# Nanobody substitutions against a Bacteroidota potassium transporter component

The target is a peripheral membrane component of a potassium transporter from Bacteroidota, possibly a single domain of the full protein.

Target sequence: MAGTDAEVIEFTVPPDARITRGTLRSMDFPKDAIVGGGTREGVPFIATGDTIIKAGDKVVVFTLPTAYDRLTKLFT

Starting nanobody (VHH): QVQLQESGGGLVQAGGSLRLSCAASGSVRVILYAGWYRQAPGKQRELLASILVGGSTNYADSVKDRFTISRDNAKNTVYLQINSLKPEDTAVYYCNSFILTPGGKVDQYWGQGTQVTVSS

Backbone model:
Amino acid sequence: MAGTDAEVIEFTVPPDARITRGTLRSMDFPKDAIVGGGTREGVPFIATGDTIIKAGDKVVVFTLPTAYDRLTKLFT
Amino acid sequence: QVQLQESGGGLVQAGGSLRLSCAASGSVRVILYAGWYRQAPGKQRELLASILVGGSTNYADSVKDRFTISRDNAKNTVYLQINSLKPEDTAVYYCNSFILTPGGKVDQYWGQGTQVTVSS
Repeated sequence: MAGTDAEVIEFTVPPDARITRGTLRSMDFPKDAIVGGGTREGVPFIATGDTIIKAGDKVVVFTLPTAYDRLTKLFT
Repeated sequence: QVQLQESGGGLVQAGGSLRLSCAASGSVRVILYAGWYRQAPGKQRELLASILVGGSTNYADSVKDRFTISRDNAKNTVYLQINSLKPEDTAVYYCNSFILTPGGKVDQYWGQGTQVTVSS
């Protein structure tokens, strides 16, 4: 098992998560992770720097395990 | 699916100690975050301590000298050691976790709570 392999992970966004507090561009995202998009109430979207994530969104992230802590802080 | 089970609560005299456990069972690949909260009757739920998969910990100022969070990844269990207990520590203690499952999904889970009662 390679501990540096990139993965696709889907986060369900809880209420009041840090990531909901502004645009993706305004977040200090780890360099080891990229938000690709997600679904909101079943409707898919592609993320851009102007996207604002909302509670209840399912957000798809391409990430290395080295980013897990910083990602978790944004989604909690 | 995934379930969290708290244990270790009970009745203890002031000055005593307890170790609370939060065992995660089911389809657990990684516990990304675990937090211990408490709620006393008529009060808002408060975060006491948290731990990330990378080992970073955080503590509320009110408990930082008396409480210690730790984790045992092999057992999928998170612990809260609570020392020098005071009557004002009486509350239901809850475990909260964000867990990555084998299907690549991260969701939030809560335990049912364990009662801690500190008598003077």

The site combines a strand, E7 to T12, with the nearby P14 and a helical stretch from Y68 to the loop residue T76. The nanobody's CDR3 pairs with the strand, CDR2 lies against the helix, and CDR1 reaches both. Numbering is sequential along each chain and follows no antibody scheme.

All structures and effects here come from comparing computed models, and none is measured. Each design is compared with the reference, the best design up to that point, beginning with the starting nanobody.

## L32→R

The binder's L32, in CDR1, packs against the target's F11 and Y68. With arginine there, the design is predicted to bind worse. R32 keeps the contact with Y68 but loses F11, which suggests that a compact hydrophobic side chain suits this aromatic patch better than a long, charged one.

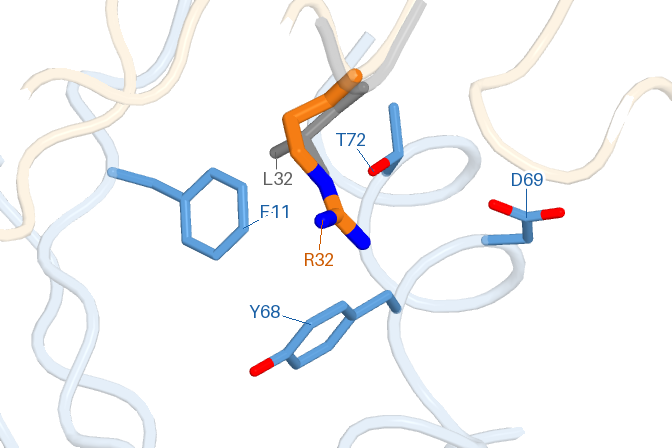
L32→R near the target's F11, Y68, D69 and T72, with the old side chain gray, the new one orange and target residues blue. The close-ups each come from a single predicted structure, whose polar contacts are dashed; the text goes by what most predictions agree on, which may be fewer bonds.

## V106→P

V106 in CDR3 forms backbone hydrogen bonds with the target's E10 and T12, and its side chain rests on F11. Proline is predicted to be very harmful, and the model finds no reliable binding arrangement. Proline lacks an amide hydrogen and restricts the backbone, so it probably disrupts the strand pairing.

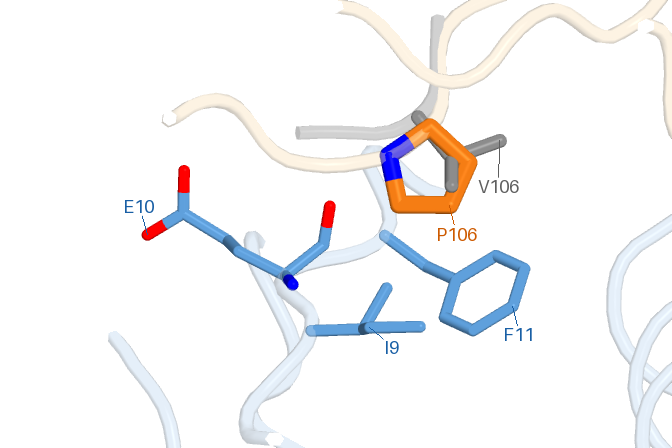
V106→P laid onto the reference pose, beside the target's I9, E10 and F11.

## V106→I

Isoleucine adds one carbon to the same valine, which sits against the target's F11. Predicted binding is far weaker, and the pose is again uncertain. Isoleucine can make the same backbone bonds as valine, so the likelier problem is a lack of room for its side chain.

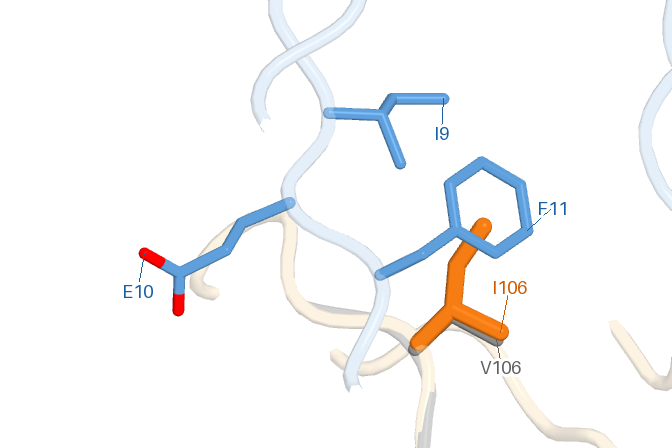
V106→I overlaid on the reference pose, with the target's I9, E10 and F11.

## K105→P

The neighboring CDR3 residue, K105, only grazes the target's E10. The proline design is predicted to bind much worse and has no dependable placement. Position 105 lies between residues that pair with the target strand, so its backbone shape may matter more than its light contact implies.

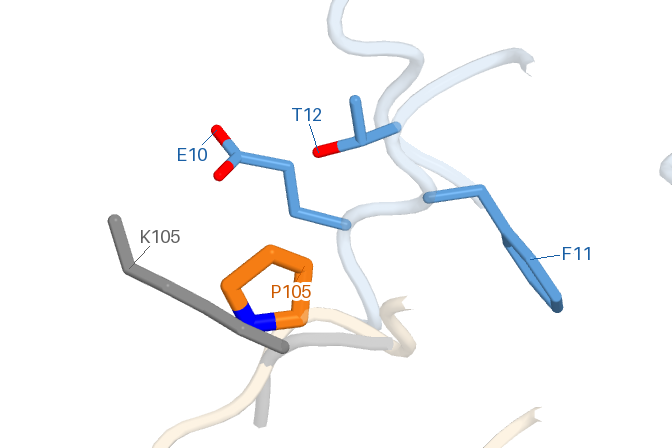
K105→P placed on the reference pose, next to the target's E10, F11 and T12.

## G54→A

In CDR2, the backbone of G54 hydrogen-bonds to the target's D69. Adding a methyl group is predicted to be harmful. A54 hardly reaches D69, which bonds to the backbone of the binder's V53 instead. Glycine may permit a loop shape that is less comfortable for residues with side chains.

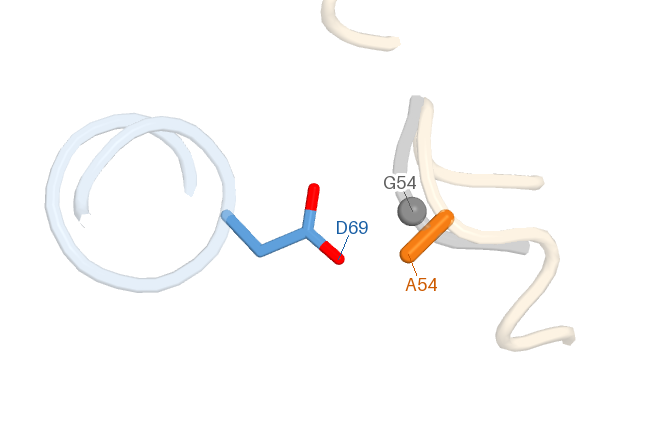
G54→A beside the target's D69.

## L52→Q

L52 in CDR2 lies against D69, T72 and K73 of the target helix. The glutamine design is predicted to bind more weakly.

The pose shifts, with Q52 packing against the target's T76 and hydrogen-bonding to its backbone. The binder's L32 moves to T72 and T76, and its Y33 meets P14. Meanwhile, L32 and V53 lose the target's Y68, and G54 loses its bond to D69. Leucine's nonpolar surface seems to hold CDR2 in place on the helix.

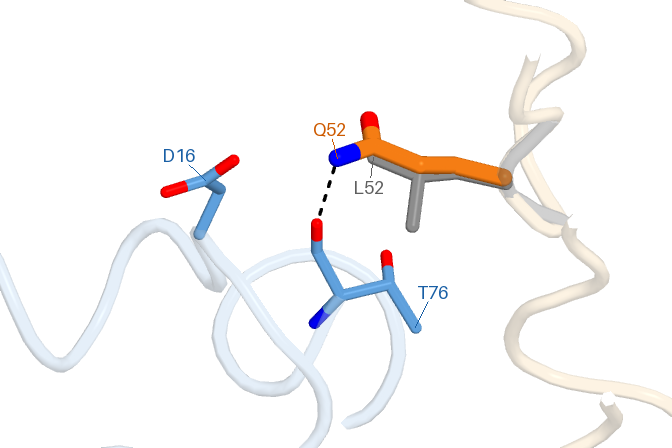
L52→Q with the old binder laid onto the new pose, showing the target's D16 and T76.

## F98→I

F98 in CDR3 covers the target's P14 and T76. Isoleucine brings a large drop in predicted binding and leaves the complex poorly defined. Both residues are hydrophobic, so the position probably needs the reach and flat face of an aromatic ring.

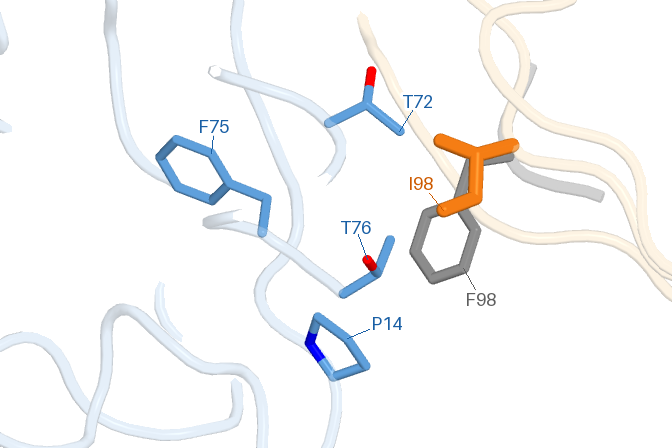
F98→I among the target's P14, T72, F75 and T76.

## G104→F

G104 in CDR3 makes a backbone-to-backbone hydrogen bond with the target's E10. With phenylalanine, the design is predicted to bind far worse, and no convincing pose emerges. A bulky ring may be hard to accommodate so close to the paired strand.

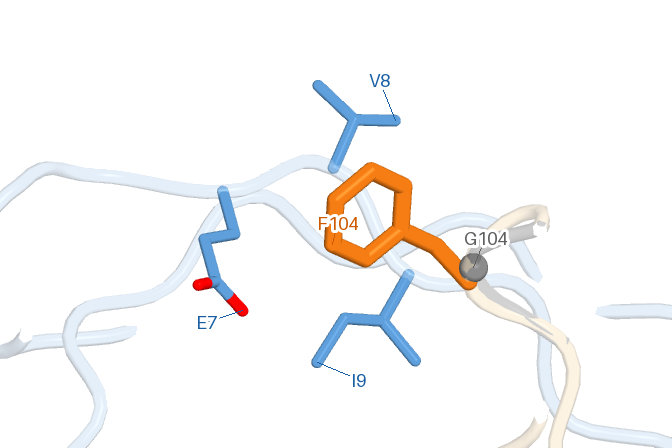
G104→F alongside the target's E7, V8 and I9.

## R29→T

R29 in CDR1 forms a salt bridge with the target's E7. Threonine is predicted to be strongly harmful, leaving the nanobody's position uncertain. Short and uncharged, it cannot replace a charge pair that likely anchors this end of the interface.

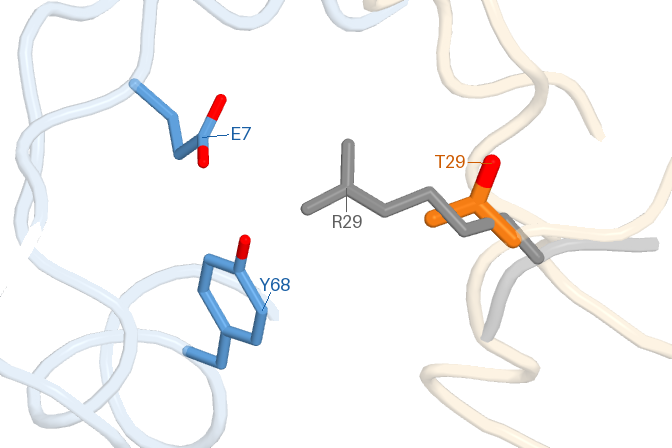
R29→T with the target's E7 and Y68.

## Q108→M

Q108 in CDR3 makes only glancing contact with the target's P14. The methionine design is predicted to bind more tightly and becomes the reference.

M108 packs against P14, whose nonpolar ring plausibly prefers methionine to a polar amide. Other contacts appear too: the binder's Y33 meets the target's T72, and F98 extends to F11 and F75.

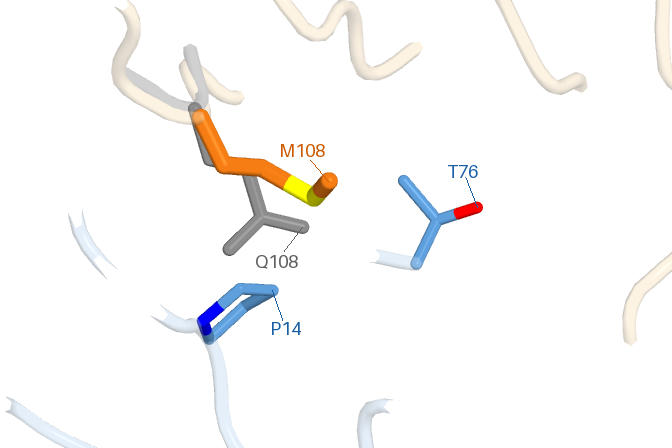
Q108→M near the target's P14 and T76.

## F98→W

In the reference, now carrying M108, F98 contacts the target's F11, P14, F75 and T76. Tryptophan is predicted to be harmless, with binding about the same, and phenylalanine stays.

W98 keeps only P14 and T76. The binder's Y33 loses T72, and V106 and D107 lose their hydrogen bonds to T12. These losses do not explain the level outcome, but the contrast with isoleucine supports a preference for an aromatic residue.

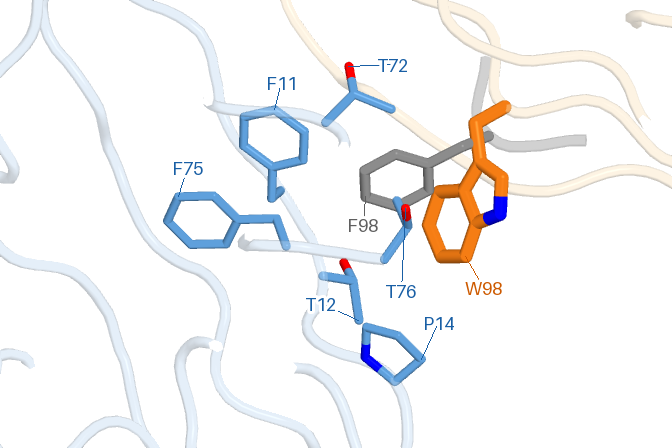
F98→W surrounded by the target's F11, T12, P14, T72, F75 and T76.

## Y33→L

Y33 in CDR1 rests on the target's T72. Leucine is predicted to bind much more weakly, without a trustworthy pose. That contact alone hardly accounts for so large an effect, and the tyrosine ring may also support the surrounding binder loops.

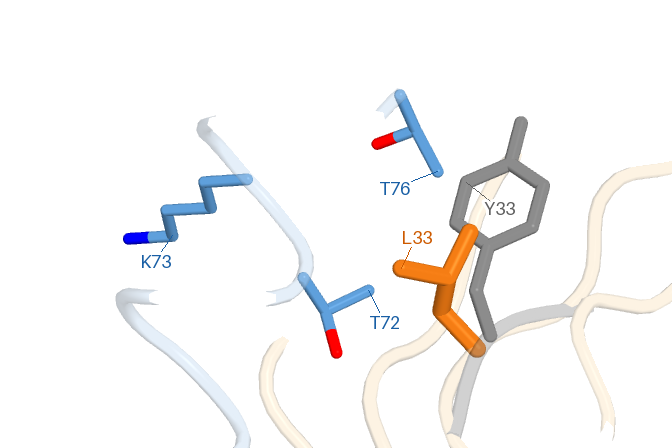
Y33→L superimposed on the reference pose, by the target's T72, K73 and T76.

## V53→L

V53 in CDR2 packs against the target's Y68. Leucine is predicted to be helpful, and this design, which retains M108, is the new reference. L53 only brushes Y68 and D69, so the contacts do not explain the gain. Removing valine's branch next to the backbone might ease the loop's shape.

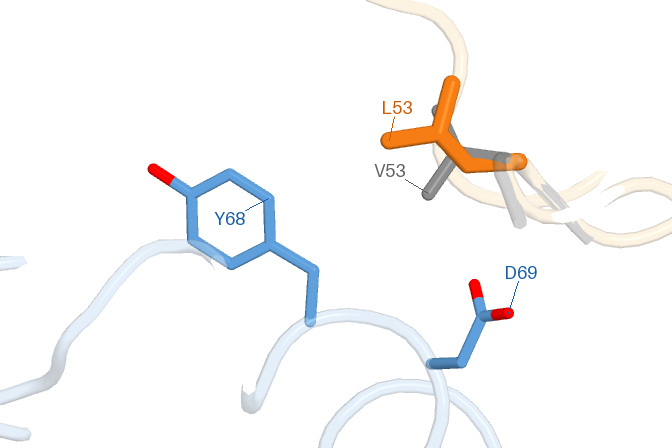
V53→L next to the target's Y68 and D69.

## G104→N

Asparagine replaces the CDR3 glycine whose backbone pairs with the target's E10. The design is predicted to bind better, so N104 joins L53 and M108 in the reference.

N104 preserves the E10 bond, adds a hydrogen bond to the backbone of V8, and packs against I9. The position therefore accepts a side chain. A small amide can apparently use the strand's exposed backbone in a way that phenylalanine cannot.

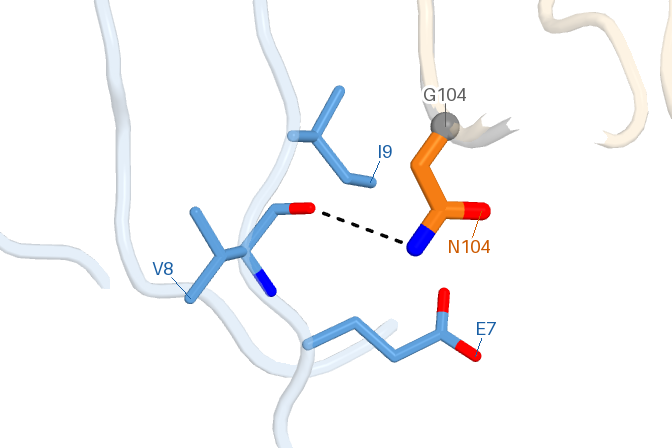
G104→N against the target's E7, V8 and I9.

## R29→Y

Tyrosine takes the place of the CDR1 arginine that pairs with the target's E7. Binding is predicted to be weaker. Y29 makes no consistent contact with the target, and although the binder's N104 picks up a hydrogen bond to E7, this apparently does not replace the salt bridge. Both uncharged substitutions point to the value of a positive charge here.

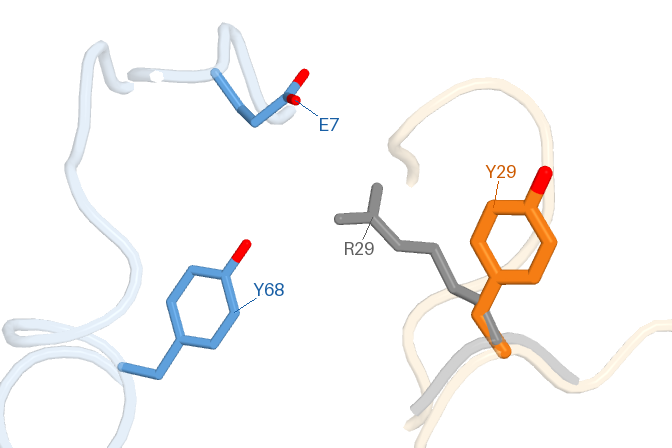
R29→Y near the target's E7 and Y68.

## G54→Y

This substitution puts a large ring on the CDR2 glycine whose backbone bonds to the target's D69. It is predicted to be harmful, and the reference is unchanged.

Y54 keeps that bond, packs against D69 and hydrogen-bonds to the backbone of the target's P65, while the binder's L53 gains packing on Y68. However, D107 in CDR3 trades its hydrogen bond to T12 for simple packing. That loss, or the loop strain suspected with alanine, may outweigh the added contacts.

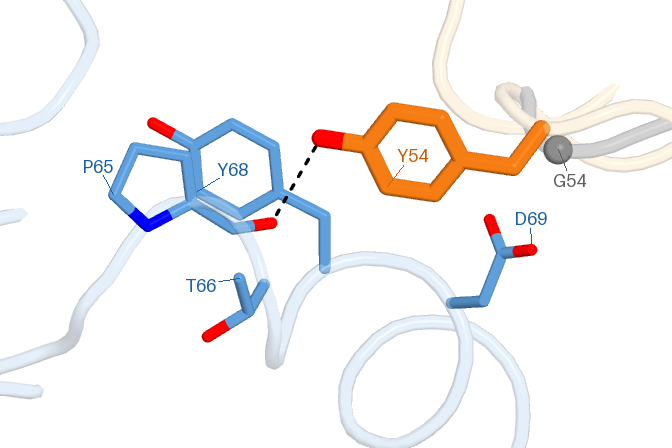
G54→Y with the target's P65, T66, Y68 and D69.

## The resulting nanobody

The best design carries V53→L + G104→N + Q108→M. It is predicted to bind far better than the starting nanobody, and its interface is modelled with confidence.

Final sequence: QVQLQESGGGLVQAGGSLRLSCAASGSVRVILYAGWYRQAPGKQRELLASILLGGSTNYADSVKDRFTISRDNAKNTVYLQINSLKPEDTAVYYCNSFILTPGNKVDMYWGQGTQVTVSS

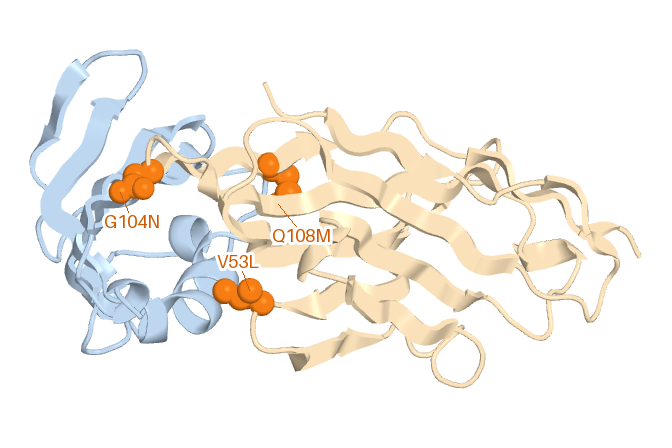
The whole final complex, with the target pale blue, the binder pale orange and side chains that differ from the start as orange spheres.

## What this target wants from a binder

Along the target strand, the predictions favor a CDR3 that pairs backbone to backbone, through binder positions 104 and 106, with E10 and T12. Valine at 106 fits against F11, and asparagine at 104 also reaches V8 and I9. The binder's D107 bonds to T12 and its L100 contacts I9 and Y68, though neither was varied. The target's E7 is best met by arginine at 29.

Around the target's P14, F11, F75 and T76, the models prefer hydrophobic cover: an aromatic residue at binder position 98, with methionine at 108 against P14. On the helix, they favor leucine at 32 against Y68, tyrosine at 33 against T72 and T76, and leucine at 52 across D69, T72 and K73. Leucine at 53 and glycine at 54 both offer their backbones to D69 in the final model.

The predictions argue against proline at 105 or 106, extra bulk at 106, phenylalanine at 104, and removing the charge at 29 or the ring at 33 or 98. Polar replacements at 32 and 52 are also disfavored, as are side chains at 54, even one that adds contacts.